Varying a minibinder against rabbit cystatin C

The target is cystatin C from the rabbit, Oryctolagus cuniculus.

Target sequence: ARTRQSPRLLGGLEDVDAQEKDVQRALGFAESEYNKGSNDRYHSRALQVVRARRQIVSGVKYYLDVLIGRTTCTKTQTNLANCPFHDQPDLQRKMLCSFEIYSVPWLNKISLLKSDCQNA

Starting binder sequence: SKADQKDLDEFEAMIRGFNRKEQRELLAELQEQLKTLEDALALLAEEKKEEGKDSDENKELLRSHVRLVKWLHRMLKKHIAIVKRILAQ

The predicted pose of the binder on its target:
């Protein structure tokens, strides 16, 4: 027998396409904040967005589950968006992160409410 | 609208397939979300008082967001009414 699916809750968390413009902006913000807080000399970026959810509240909340991968570029380099990932076992690092982001577009405000990362 | 009514009809059909415990749990979740949206509307009303200082683009972003939250609030109240009616049967 098939398990019963939960109904969609209006105003609750909804799964969204990671490729939507607003989601990509939230992801870029999360990446920037991750790199600011990291002691790694290498820049890291999203390898995969595992899940993207959005909730409409007084602004917009984003919940992003992201596999973050260490790249071969240092943080001080330019054009970091396309840096290749480290693939040698002793240099490779992957982190599974959950980011909670709050955006208020009409106030030009975006903030990281919560970040939880663990080795993947 | 016709799209709104279709969504409500599909919601009702789904909920009629739940047992009573699941229906009661859903009702509690919807009521909690309704409070979240009501709190959001109160905060947005305060932000609208200061709208006059914003750019035209930011005014429209705020107004569009307010319209969305008001629509969500209205539809959520309709969903709650459906679950309550089914539970009363």
């Amino acid at each position: 027998a098939r398990t019963r699916q939960s109904p969609r809750l209006l105003g609750g968390l909804e799964d969204v396409d990671a490729q939507e413009k607003d989601v990509q902006r939230a992801l870029g913000f999360a990446e920037s904040e991750y790199n600011k807080g990291s002691n790694d000399r290498y820049h890291s970026r999203a390898l995969q967005v595992v899940r993207a959810r959005r909730q409409i509240v007084s602004g917009v909340k984003y919940y992003l589950d992201v596999l973050i991968g260490r790249t071969t570029c240092t943080k001080t380099q330019t054009n970091l968006a396309n840096c290749p990932f480290h693939d040698q076992p002793d240099l490779q690092r992957k982190m599974l992160c959950s980011f909670e982001i709050y955006s208020v577009p009409w106030l030009n405000k975006i903030s990281l409410l919560k970040s939880d990362c663990q080795n993947a | 609208s016709k799209a709104d009514q279709k969504d409500l009809d599909e919601f009702e059909a789904m909920i009629r397939g739940f047992n009573r415990k699941e229906q009661r749990e859903l009702l509690a979740e919807l009521q909690e979300q309704l409070k979240t949206l009501e709190d959001a509307l109160a905060l947005l009303a305060e932000e609208k008082k200061e709208e006059g200082k914003d750019s035209d683009e930011n005014k429209e972003l705020l107004r569009s967001h307010v319209r969305l939250v008001k629509w969500l609030h209205r539809m959520l109240k309709k969903h709650i009414a459906i679950v309550k009616r089914i539970l009363a049967q």

All structures and binding effects described here are computed, not measured.

Problem: Does the binder replacement Asp54Phe reduce predicted affinity for the target?

Solution: No, it raises it. Asp54, in a binder loop, makes no lasting contact, whereas phenylalanine rests against target Trp106 and Leu107. Covering these hydrophobic side chains probably explains the gain. This variant becomes the working design.

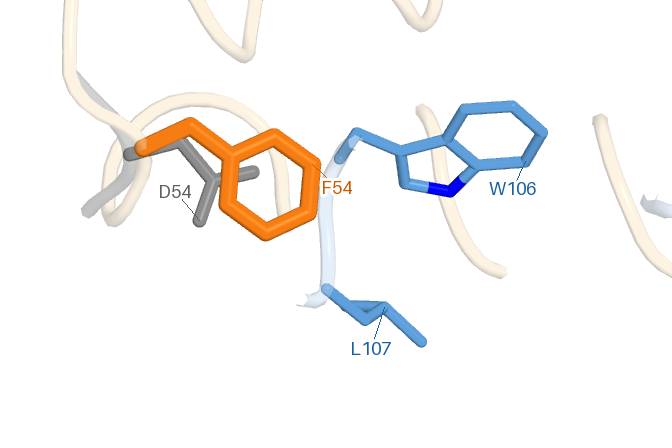
Asp54Phe, with the old side chain in gray, the new in orange, and target Trp106 and Leu107 in blue. Only one of the repeated predictions is pictured each time, with dashes for its possible hydrogen bonds; the text goes by what most predictions agree on, which may be fewer bonds.

Problem: Should Leu62Phe be considered a predicted gain-of-binding variant?

Solution: No, modelled binding is about the same. Either side chain at this helix 3 position lies against target Trp106, so the ring seems to add little. Elsewhere, several contacts with target Pro7 disappear. The working design keeps leucine.

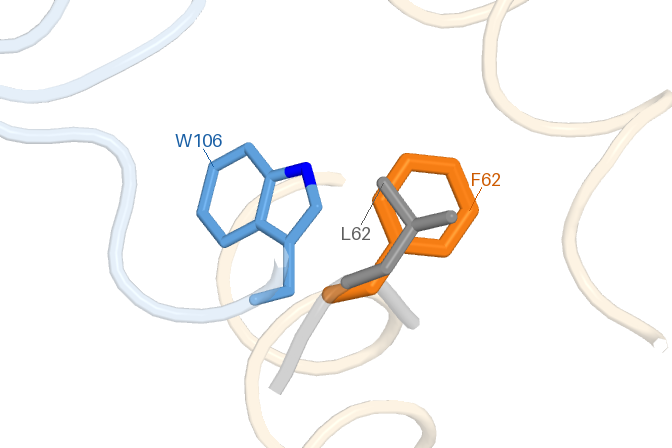
Leu62Phe beside target Trp106.

Problem: Would Thr36Asn with His65Thr hurt the binder's modelled grip?

Solution: Yes, severely, and the pair is dropped. Thr36, in helix 2, only grazes target Val57. His65, in helix 3, hydrogen-bonds to the target backbone at Val57, Ser58 and Gly59 and touches Trp106. Losing those bonds is a plausible cause, but the variant cannot be placed reliably on the target, and neither replacement is tested alone.

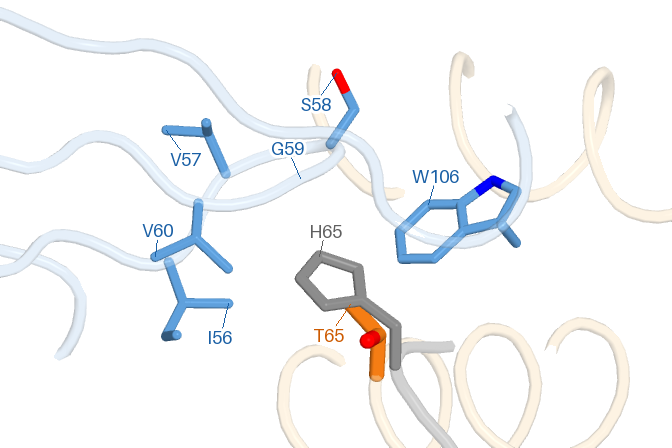
His65Thr with target Ile56 through Val60 and Trp106.

Problem: Up, down or flat: predicted binding after Phe18Met and Leu76Val?

Solution: Flat. Binder loop position 18 trades target Gln5 and Pro7 for Thr3. In helix 3, valine sits against target Leu10, which leucine only brushed. Both positions stay hydrophobic, perhaps explaining the tolerance, and the working design stands.

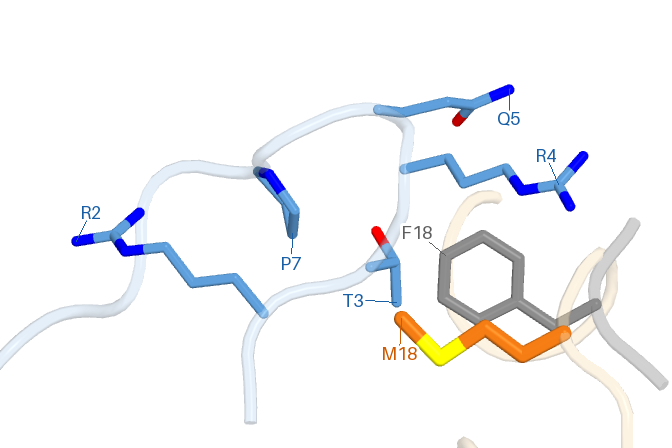
Phe18Met near target Thr3, Gln5 and Pro7.

Problem: If the working design acquires Leu61Met and Leu62Val, which way is binding expected to move?

Solution: Slightly downward, so neither is kept. Both helix 3 positions still meet target Trp106, but position 61 loses target Pro105. The fit around these two rings may be looser.

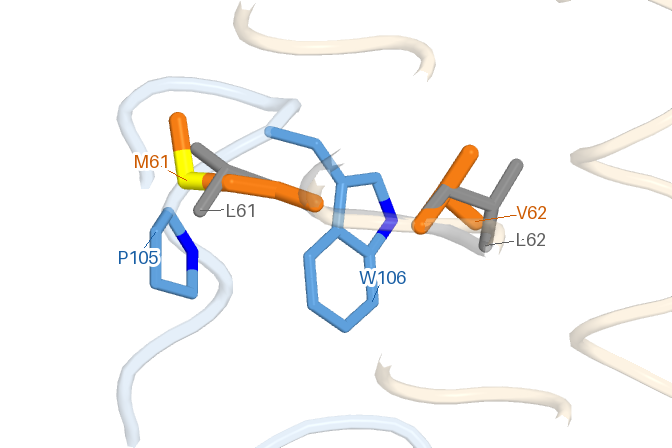
Leu61Met and Leu62Val beside target Pro105 and Trp106.

Problem: Do Phe54Ala and Leu61Val leave computed binding unchanged?

Solution: No, it dips slightly, and the variant is set aside. Alanine gives up the loop's hold on target Trp106 and Leu107, while valine keeps target Trp106 but loses Pro105. Either loss of hydrophobic cover could contribute.

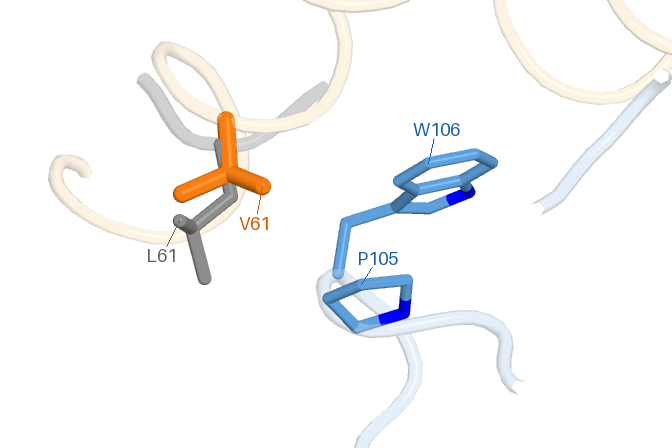
Leu61Val beside target Pro105 and Trp106.

Problem: Do Phe18Met and Glu47Trp reduce predicted affinity?

Solution: No, they raise it slightly, and both join the working design. Glu47, in helix 2, hydrogen-bonds to target Trp106, whereas tryptophan spreads across target Ser58, Val104, Trp106 and Leu107. Position 18 lets go of target Gln5 and Pro7. A broad ring plausibly suits the largely hydrophobic patch, but the gain belongs to the pair.

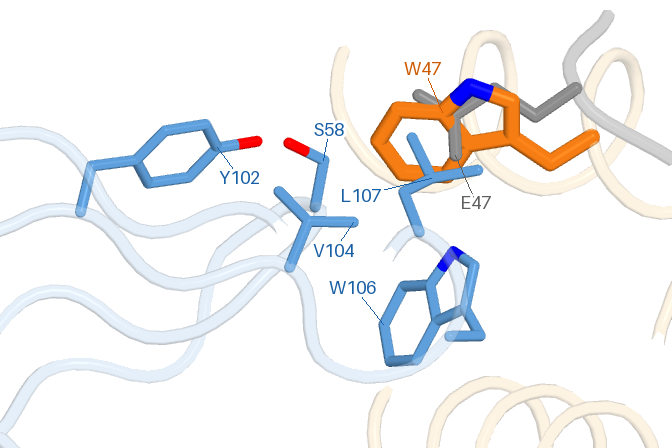
Glu47Trp among target Ser58, Val104, Trp106 and Leu107.

Problem: Should Asp7Val with Leu68Tyr count as a gain in modelled binding?

Solution: No, it is neutral and is not carried forward. Valine removes helix 1's salt bridge to target Arg4, and tyrosine in helix 3 meets target Ile56 as leucine does. The salt bridge appears dispensable here.

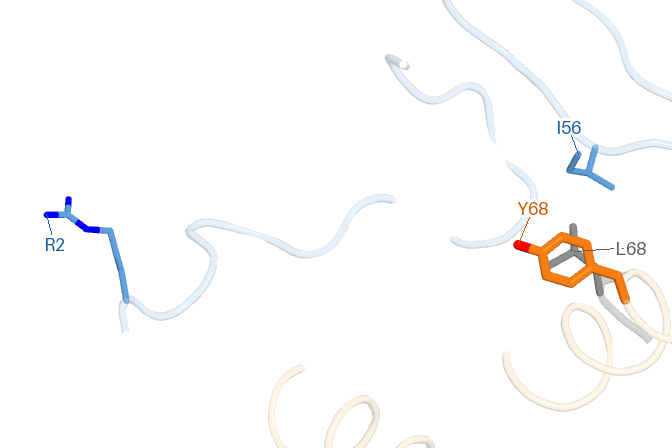
Leu68Tyr with target Arg2 and Ile56.

Problem: Would His65Tyr hurt the binder's predicted grip?

Solution: Yes, it would weaken it greatly, so histidine stays. Tyrosine retains backbone hydrogen bonds to target Val57 and Gly59 but loses the one to Ser58. It also reaches target Ile56, which binder Leu68 no longer touches. The longer side chain probably fits poorly against a loop whose backbone suits histidine's compact, polar ring.

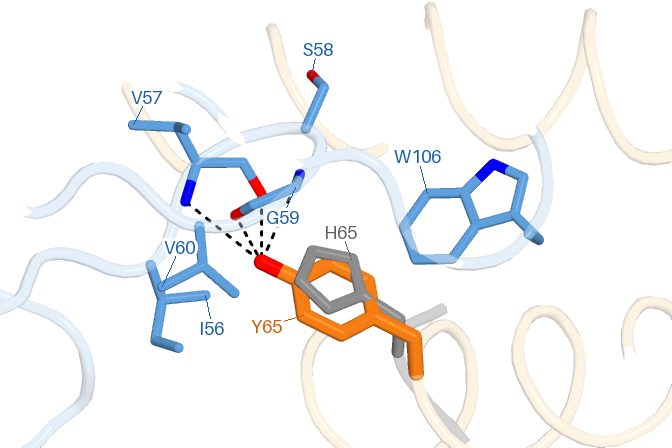
His65Tyr with target Ile56 through Val60 and Trp106.

Problem: Up, down or flat: computed binding after Gln33Tyr and Phe54Asn?

Solution: Flat, and neither is adopted. Gln33, in helix 2, touches target Gly11; tyrosine adds target Gly12, Gln55 and a hydrogen bond to the Ile56 backbone. Asn54 loses target Leu107 and scarcely reaches Trp106. Gains and losses may cancel, although the binder also shifts on the target.

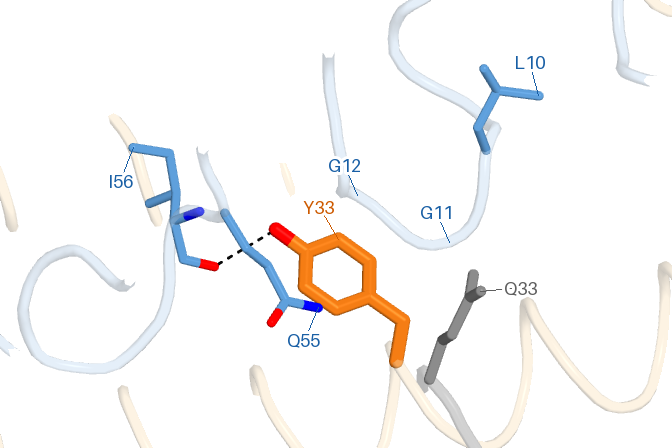
Gln33Tyr near target Gly11, Gly12, Gln55 and Ile56.

Problem: If the working design, now carrying Met18 and Trp47, acquires Leu62Phe, where does predicted binding move?

Solution: Essentially nowhere. Phenylalanine again takes over leucine's contact with target Trp106, while binder Leu44 loses that residue and binder Leu61 loses target Pro105. The working design is unchanged.

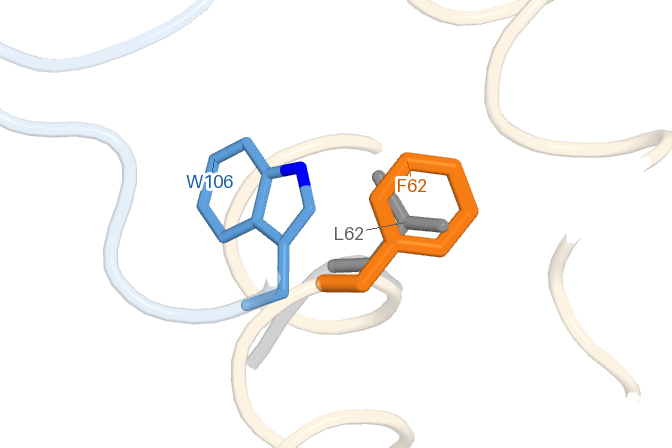
Leu62Phe next to target Trp106.

Problem: Does Gln33Trp leave modelled binding unchanged?

Solution: No, it goes down, and glutamine stays. Tryptophan extends the contact from target Gly11 to Leu10 and Gly12, but binder Trp71 and Met75 lose target Leu10. The bulky ring may disturb the packing around that leucine.

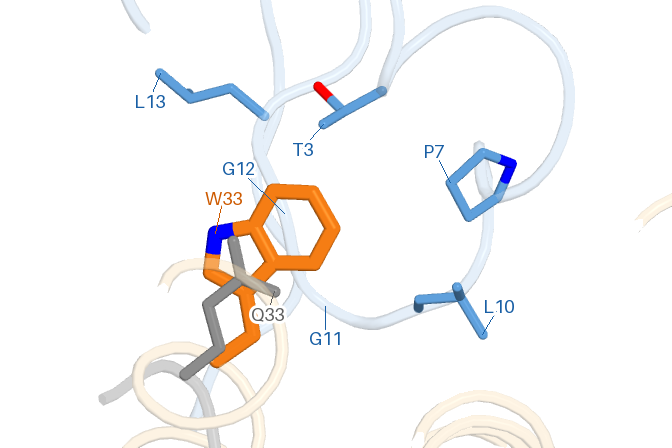
Gln33Trp alongside target Leu10, Gly11 and Gly12.

Problem: Do Gln33Asn and Leu62Phe reduce predicted affinity?

Solution: No, they raise it slightly, and both enter the working design. Asparagine keeps target Gly11 and adds a hydrogen bond to the target's Leu10 backbone, while position 62 stays on target Trp106. Leu62Phe alone is neutral in this background, which points to the shorter amide, by itself or in cooperation with Phe62.

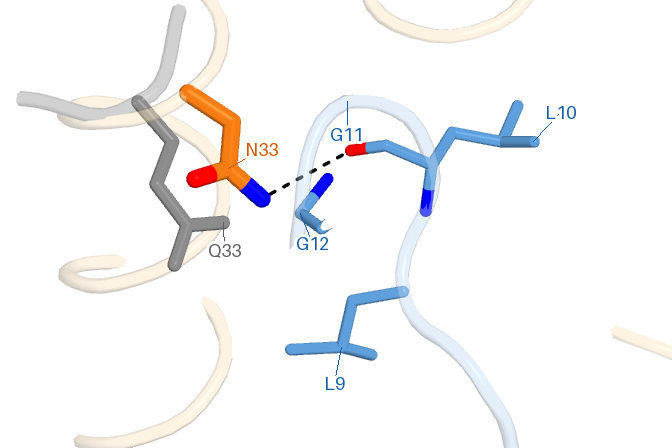
Gln33Asn alongside target Leu9 through Gly12.

Problem: Should Glu29Met with Leu44Gln be considered a predicted gain-of-binding variant?

Solution: No, it is neutral and is left behind. Both helix 2 positions keep their partners, target Leu9 and Ser58 respectively. Glutamine adds a hydrogen bond to the Ser58 backbone, which may merely repay the cost of taking an amide out of water.

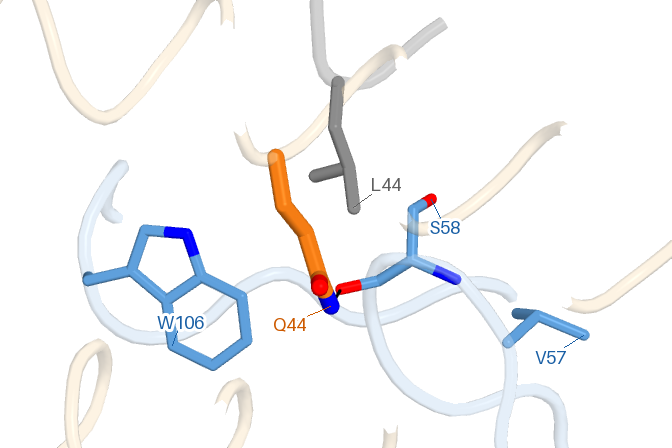
Leu44Gln near target Val57, Ser58 and Trp106.

Problem: Would Trp47Asp with Phe54Met hurt the binder's grip?

Solution: No, binding is expected to hold steady. Aspartate loses target Ser58 and Val104 but still touches Trp106 and Leu107 and hydrogen-bonds to the former. Methionine keeps target Trp106 and loses Leu107. The new bond may offset the reduced packing. The working design stands.

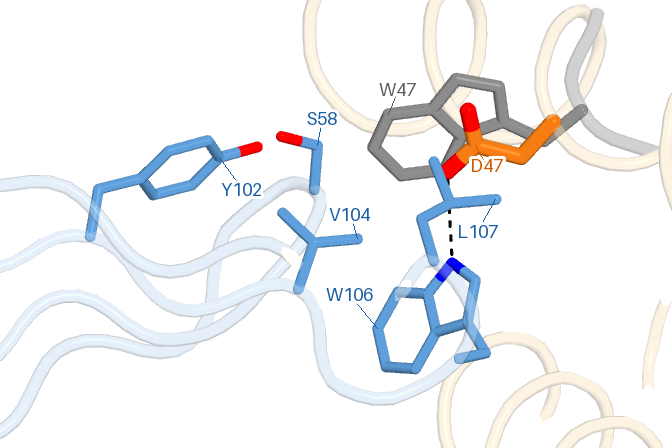
Trp47Asp among target Ser58, Val104, Trp106 and Leu107.

Problem: Up, down or flat: predicted binding after Trp47Asp alone?

Solution: Flat, so tryptophan remains. Aspartate's contacts narrow to target Trp106, again with a hydrogen bond. Position 47 apparently works through either broad packing or a polar contact, and the previous variant's similar result suggests methionine can stand in for Phe54.

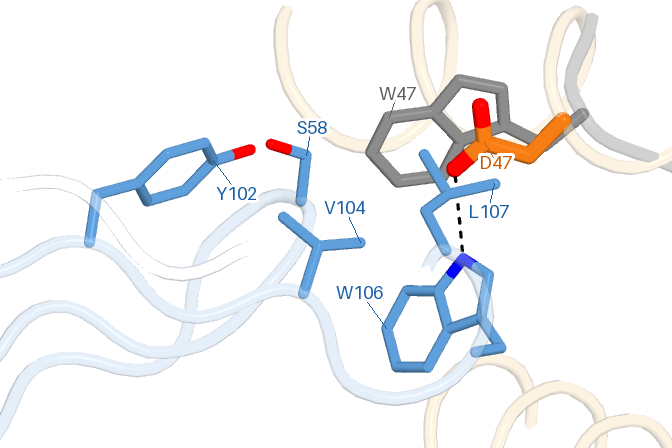
Trp47Asp with target Ser58, Tyr102, Val104, Trp106 and Leu107.

Problem: If the working design acquires Arg16Asp and His79Gln, which way would computed binding move?

Solution: It stays about level, and neither is kept. Position 16, in helix 1, has no stable target contact with either charge. In helix 3, glutamine lies against target Leu10 as histidine does, suggesting that this contact needs no ring.

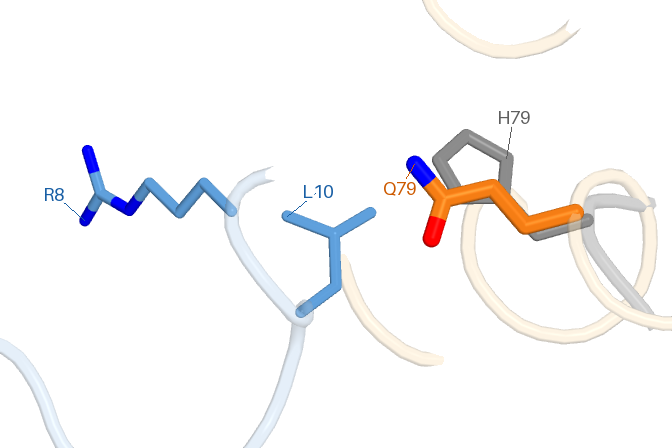
His79Gln near target Arg8 and Leu10.

The best design overall carries Phe18Met, Gln33Asn, Glu47Trp, Asp54Phe and Leu62Phe. It is predicted to bind far better than the starting binder, and its interface is modelled with confidence.

Final binder sequence: SKADQKDLDEFEAMIRGMNRKEQRELLAELQENLKTLEDALALLAEWKKEEGKFSDENKELFRSHVRLVKWLHRMLKKHIAIVKRILAQ

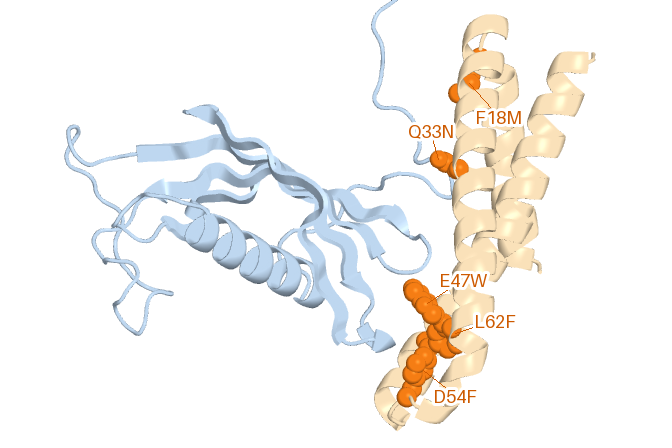
The final complex, with the target in pale blue, the binder in pale orange and side chains that differ from the start as orange spheres.

The predictions favor a binder that pairs backbone hydrogen bonds with hydrophobic cover. Binder His65 appears central, bonding to the target loop from Val57 to Gly59. Around it, binder Thr36, Ala40, Leu43, Leu44, Leu68 and Leu72 line target Ile56 through Ser58.

At target Trp106 and Leu107, they favor a sizeable hydrophobic side chain at binder position 54, such as phenylalanine. Nearby, position 47 accepts tryptophan or aspartate, and 62 accepts leucine or phenylalanine. Near target Gly11, they lean toward a short amide at position 33, with binder Leu26, Glu29 and Leu30 covering target Leu9, and binder Leu72, Leu76 and His79 covering target Leu10.

The predictions argue against replacing His65, putting tryptophan at 33 or leaving aspartate at 54. More mildly, they disfavor replacing Leu61 while also shrinking the side chain at 54 or 62.